# Mutating a nanobody against a winged helix-turn-helix regulator

The target was a winged helix-turn-helix transcriptional regulator from Actinomycetes.

Target sequence: MALLALGEGRYRFNALRRRIDGVSERMLSQTLQTLERDGMLTREVLTAIPPRVEYSLTPLGARVAEQLRGLADLLEASVPELQTARDTHERDRG

Starting nanobody, numbered sequentially along its chain: QVKLEESGGGLVQAGRSLRLSCAASEHFSGYDFMGWFRQAPGKERESVAVIVISNGKTSYADSVKGRFTISRDNAKKTLYLQMNSLKPEDTAVYYCAAWDIPYDGWDSWGQGTQVTVSS

Every structure and binding outcome described here was predicted by computation, not measured.

## 1. D32I/W99S/Y103K

The binder mutant D32I/W99S/Y103K scored below the starting design, which served as the reference. It removed a negative charge from CDR1 and two aromatic rings from CDR3. Neither nanobody could be placed reliably on the target, so no contact explained the drop.

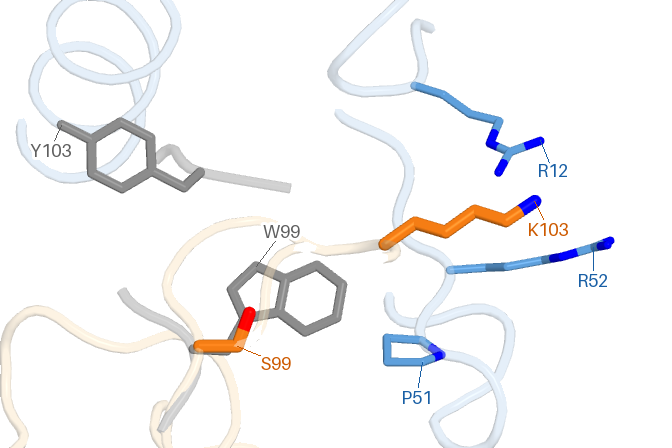
Y103K and W99S near target R12, P51 and R52, with the old binder laid onto the new pose (old side chains gray, new ones orange, target residues blue). Throughout, dashed lines are the polar contacts of just the one model drawn; the text goes by what most predictions agree on, which may be fewer bonds.

## 2. F33T/Y103P

F33T/Y103P was predicted to be deleterious. A small polar threonine replaced a ring in CDR1, and a backbone-restricting proline replaced another in CDR3. Lost hydrophobic surface may have mattered, but the binding mode remained uncertain.

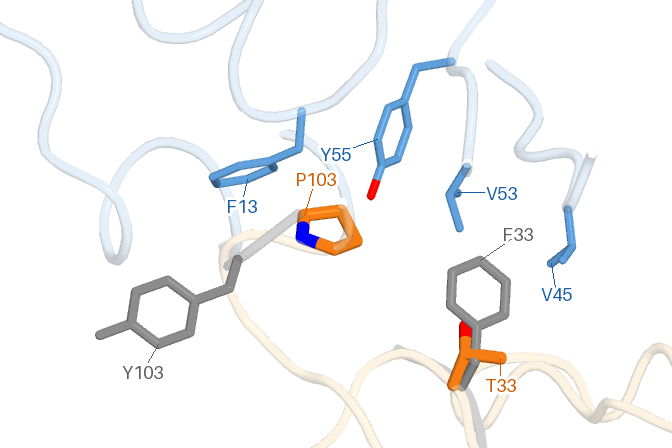
F33T and Y103P near target F13, V45, V53 and Y55, with the old binder superimposed on the new pose.

## 3. F33V/V50I/W106H

The calculation disfavored F33V/V50I/W106H. This mutant shrank side chains in CDR1 and CDR3 while slightly enlarging one in CDR2. Without a dependable model of the complex, the cost could not be traced to any of them.

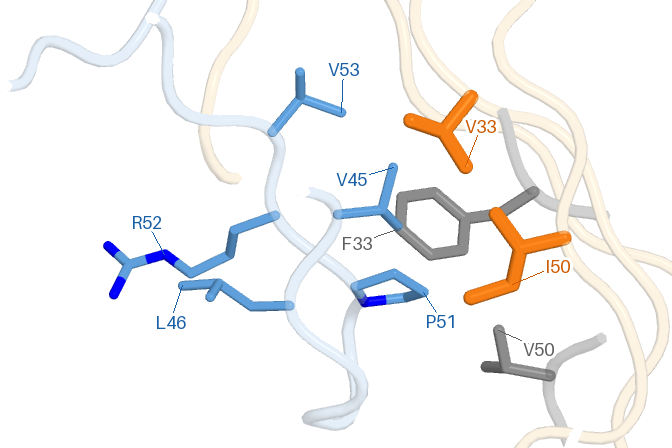
F33V and V50I beside target V45, L46, P51, R52 and V53.

## 4. D32P/I101V/Y103W

D32P/I101V/Y103W was computed to be unfavorable. Proline replaced the CDR1 aspartate, while CDR3 received a shorter aliphatic side chain and a larger aromatic one. The placement was again too uncertain to suggest a cause.

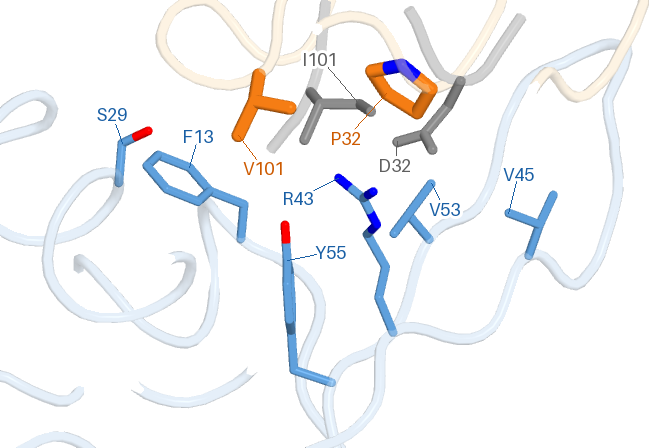
D32P and I101V with target F13, S29, R43, V45, V53 and Y55.

## 5. P102F/Y103F

The CDR3 pair P102F/Y103F was expected to reduce affinity. It removed a proline's backbone constraint and a tyrosine's hydroxyl, leaving adjacent phenylalanines. The more hydrophobic loop still had no well-defined position on the target.

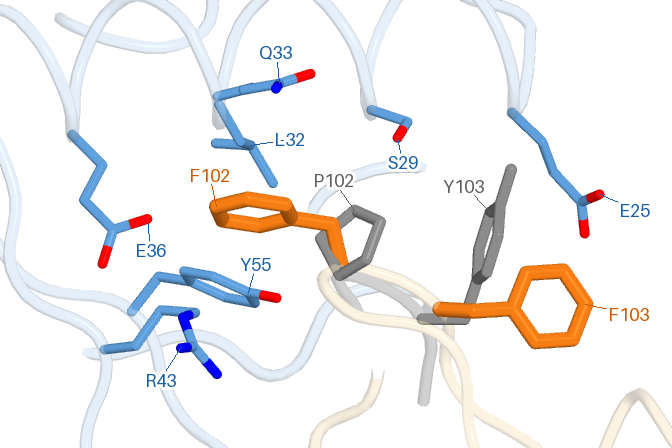
P102F and Y103F with target E25, S29, L32, Q33, E36, R43 and Y55.

## 6. W99E/I101P/P102D

With W99E/I101P/P102D, the nanobody scored below the reference. CDR3 gained two acidic residues, and its proline effectively moved one position earlier. No trustworthy contacts emerged to account for the result.

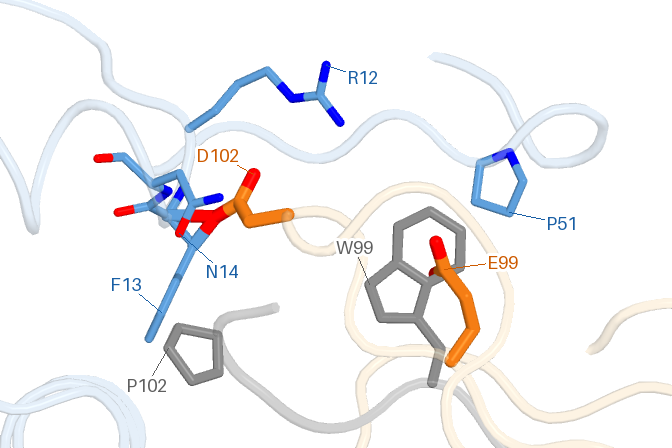
P102D and W99E near target R12, F13, N14 and P51, with the old binder overlaid on the new pose.

## 7. S54R/W99Y

S54R/W99Y was predicted to be roughly neutral. It put a long, positively charged side chain in CDR2 and a smaller aromatic in CDR3. The binding mode stayed unresolved, and the starting design remained the reference.

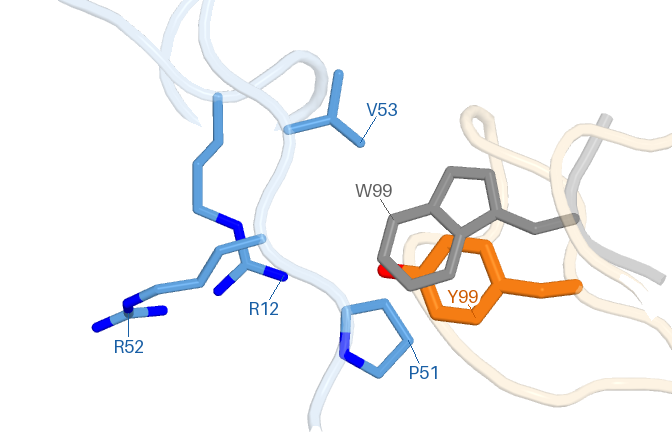
W99Y beside target R12, P51, R52 and V53.

## 8. S54R/W99Y/D104E

S54R/W99Y/D104E scored above the reference and replaced it. A defined complex now appeared. Binder R54 formed a salt bridge with the target's helical E36 and lay against target R43 despite their like charges, while binder Y99 rested on target P51.

In CDR3, E104 packed against target R12 and N14, formed a salt bridge with R12, and hydrogen-bonded to the N14 side chain and the backbone of F13 and N14. Only D104E separated this mutant from the previous one, so it made the difference in this background. Its extra methylene probably let the carboxylate reach backbone amides at the start of a helix, a good setting for negative charge.

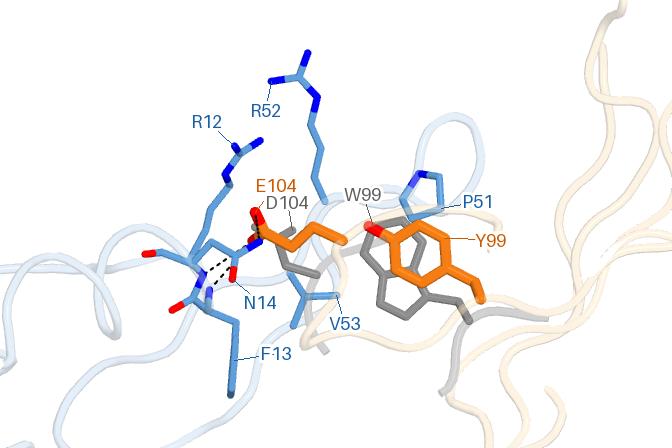
D104E and W99Y with target R12, F13, N14, P51, R52 and V53.

## 9. Y103N/W106V

The calculation strongly disfavored Y103N/W106V. In the reference's CDR3, W106 lay against target P51, whereas Y103 only grazed target N14 and E25. The mutant had no reliable placement. Valine probably could not cover the proline as a broad indole had, although Y103N may also have contributed.

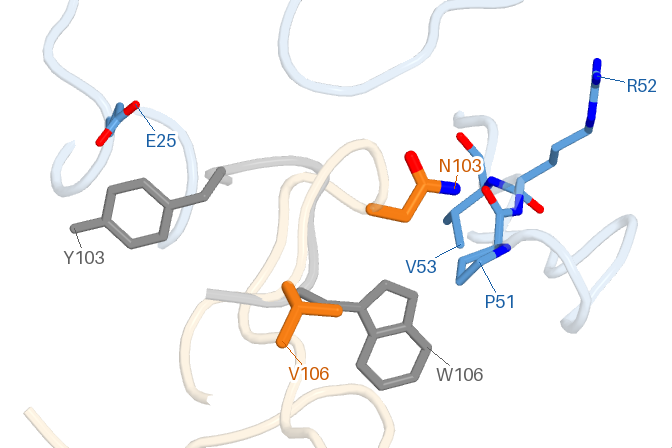
Y103N and W106V near target E25, P51, R52 and V53, with the mutant laid onto the reference pose.

## 10. D32Q/Y103N

D32Q/Y103N was expected to reduce affinity sharply. Binder D32 had formed a salt bridge with R43 on a target strand, which neutral glutamine could not reproduce, and the complex became uncertain. Because this mutant shared Y103N with the previous one, losing that tyrosine could also have explained both results, despite its light contacts.

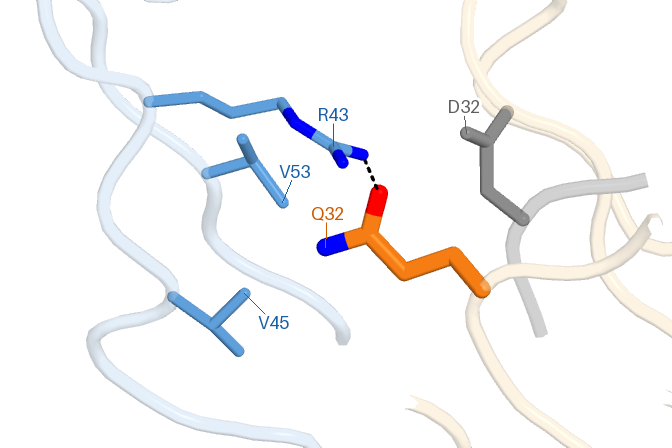
D32Q beside target R43, V45 and V53.

## 11. I101V/G105E

I101V/G105E, both in CDR3, was predicted to be beneficial and became the reference. Binder I101 had touched target F13, R43 and V53; valine kept the two hydrophobic partners and no longer touched R43. Neither glycine nor glutamate at 105 made a persistent target contact. Valine may have eased crowding, or glutamate may have restrained the loop, but their effects were not separated.

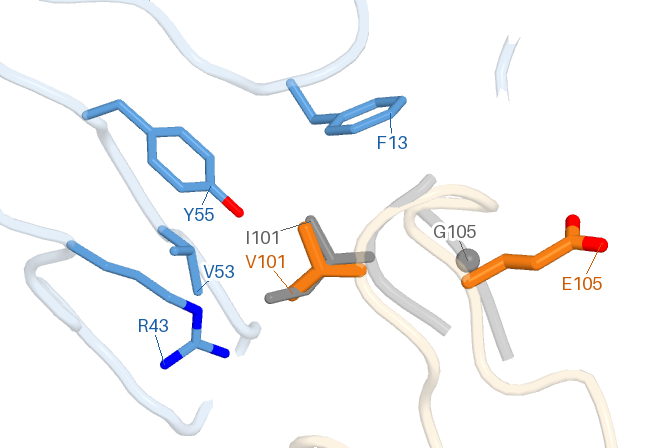
I101V and G105E with target F13, R43, V53 and Y55.

## 12. V52E/D100L

The calculation favored V52E/D100L, and both mutations were carried forward. In CDR2, E52 preserved valine's packing against target V45 and added a salt bridge with target R43. CDR3 position 100 had no lasting target contact before or after.

Two contacts disappeared elsewhere: binder F33 with target A48, and binder S47 with target I49. The new charge pair plausibly outweighed them, though an indirect benefit from D100L remained possible.

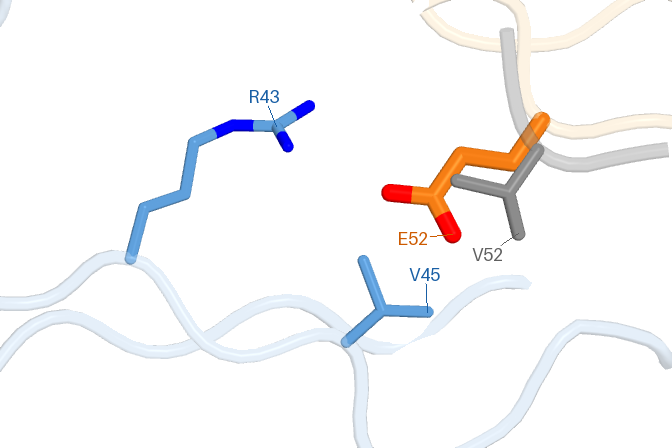
V52E beside target R43 and V45.

## 13. S59M/E104Y

S59M/E104Y scored far below the new reference. S59 in CDR2 had touched target I49, and binder E104 had held its hydrogen bonds to target F13 and N14. The mutant lacked a settled binding mode. A bulky, neutral tyrosine was unlikely to reproduce the carboxylate's bonds, and methionine may have crowded I49.

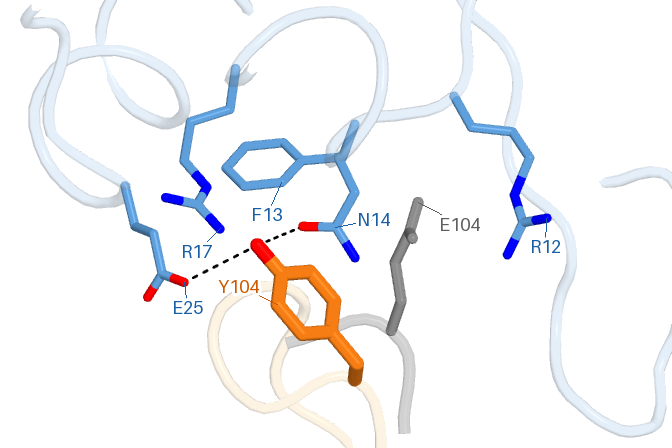
E104Y with target R12, F13, N14, R17 and E25.

## 14. F33Y/V101Q

F33Y/V101Q was computed to be highly unfavorable. Binder F33 had nestled against target V45, P51 and V53, and binder V101 against target F13 and V53. Both mutations brought polar groups to this hydrophobic patch, and the pose became unreliable. Burying those groups without hydrogen-bond partners was a likely cost.

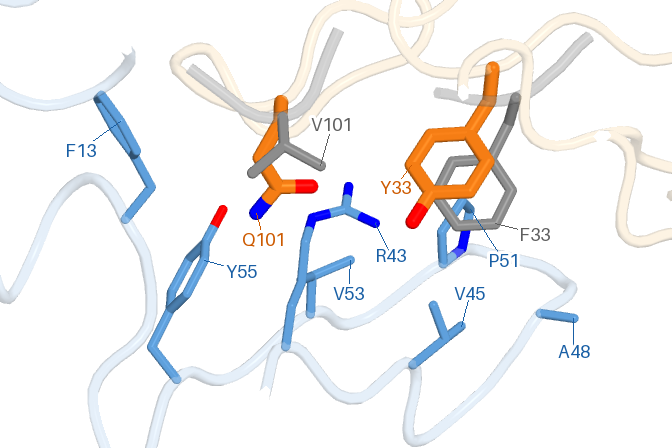
F33Y and V101Q with target F13, R43, V45, A48, P51, V53 and Y55.

## 15. E52M/P102G

For E52M/P102G, the predicted effect was strongly deleterious. Methionine could not supply binder E52's salt bridge with target R43. Glycine removed the CDR3 proline ring that had rested on target F13, and probably loosened the loop. Either change could have left the complex as poorly defined as it was.

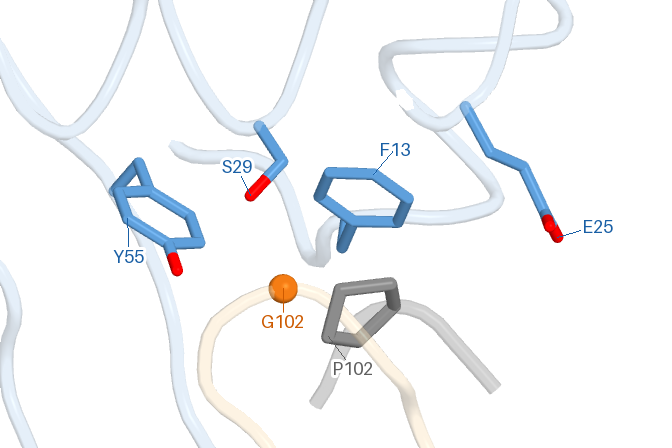
P102G near target F13, E25, S29 and Y55.

## 16. Y99I/E104G

Y99I/E104G was expected to reduce affinity greatly. Isoleucine replaced the ring that had lain on target P51, and glycine deleted the side chain that had engaged target R12, F13 and N14. No convincing pose remained. The result fitted an anchoring role for binder E104, although its removal again came with another mutation.

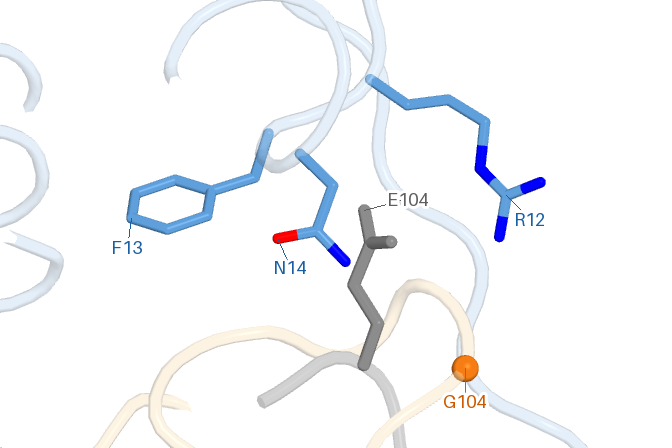
E104G beside target R12, F13 and N14.

## 17. F33V/E52F/Y99W

F33V/E52F/Y99W was heavily disfavored by the calculation. Valine offered less surface to target V45, P51 and V53, phenylalanine could not form a salt bridge with target R43, and tryptophan added bulk beside P51. The mutant could not be placed with confidence, and any of these changes may have been responsible.

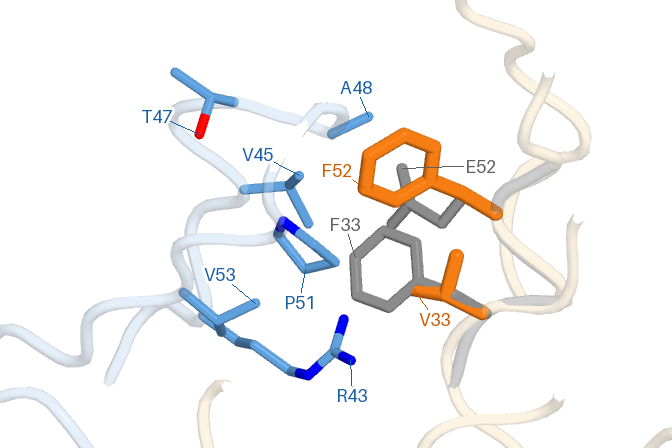
F33V and E52F near target R43, V45, T47, A48, P51 and V53, with the mutant overlaid on the reference pose.

## 18. R54S/V101I

R54S/V101I, which restored two starting residues, scored below the reference. Binder S54 hydrogen-bonded to target R43 and removed the neighboring like charge, but gave up the salt bridge with target E36. Binder I101 kept target V53 while touching R43 instead of F13. The lost salt bridge, the shifted packing or both probably outweighed the new hydrogen bond.

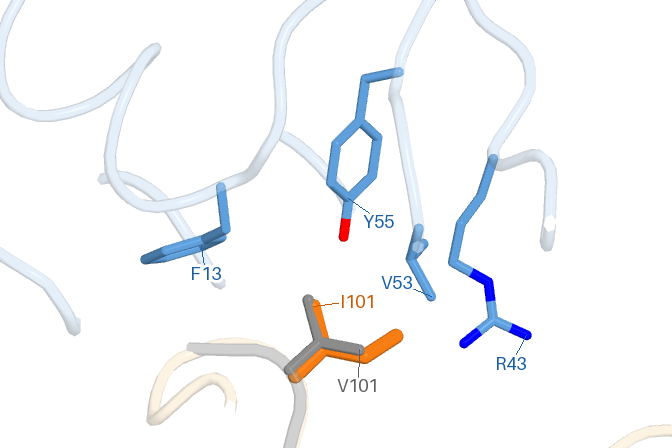
V101I with target F13, R43, V53 and Y55.

## 19. P102Q/W106L

P102Q/W106L was computed to be very unfavorable. In the reference, binder P102 had met target F13, and binder W106 had met target P51. The mutant removed both proline–aromatic pairings and had no dependable pose, suggesting that at least one ring mattered for packing or for the shape of CDR3.

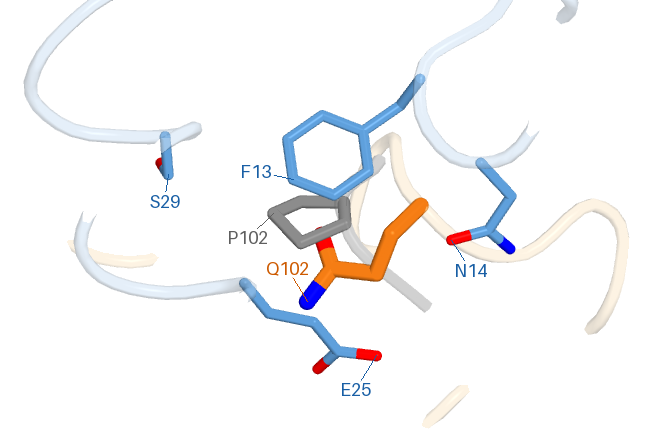
P102Q near target F13, N14, E25 and S29.

## The resulting design and its interface

The best design was mutant 12, which carried V52E/S54R/W99Y/D100L/I101V/D104E/G105E relative to the start. It scored far above the starting nanobody, and its interface was predicted with moderate confidence.

Final sequence: QVKLEESGGGLVQAGRSLRLSCAASEHFSGYDFMGWFRQAPGKERESVAVIEIRNGKTSYADSVKGRFTISRDNAKKTLYLQMNSLKPEDTAVYYCAAYLVPYEEWDSWGQGTQVTVSS

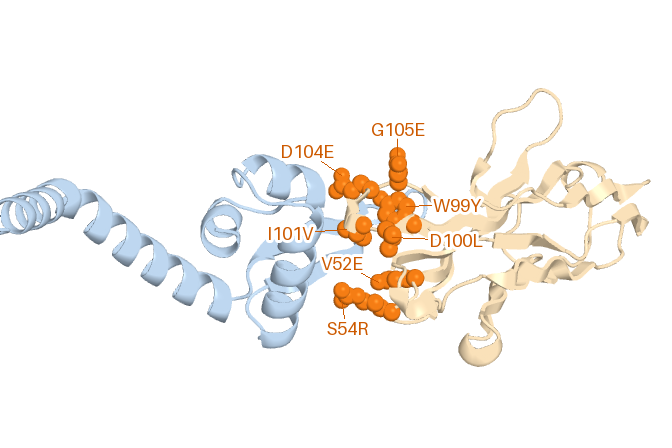
The whole final complex, with the target pale blue, the binder pale orange and side chains that differ from the start as orange spheres.

The predictions favored glutamate at binder position 104, where it reached the target's F13–N14 backbone and N14 side chain. This was the only preference isolated by a single difference; the others were inferred from combined mutations. Complementary charges were also favored, with binder D32 and E52 around target R43, and binder R54 opposite target E36.

On the target's hydrophobic surface, the calculation favored close-fitting binder side chains: nonpolar F33 against V45, P51 and V53, compact V101 against F13 and V53, P102 against F13, and aromatic Y99 and W106 against P51. Binder V50 and S59 added contacts with the target's A48–I49 loop, and binder Y103 lay against target E25. Binder L100 and E105 were retained without steady contacts.

The predictions argued against removing the acids at binder positions 32, 52 and 104 or the arginine at 54, adding polar groups at 33 and 101, and giving up the rings at 33, 99, 102, 103 and 106.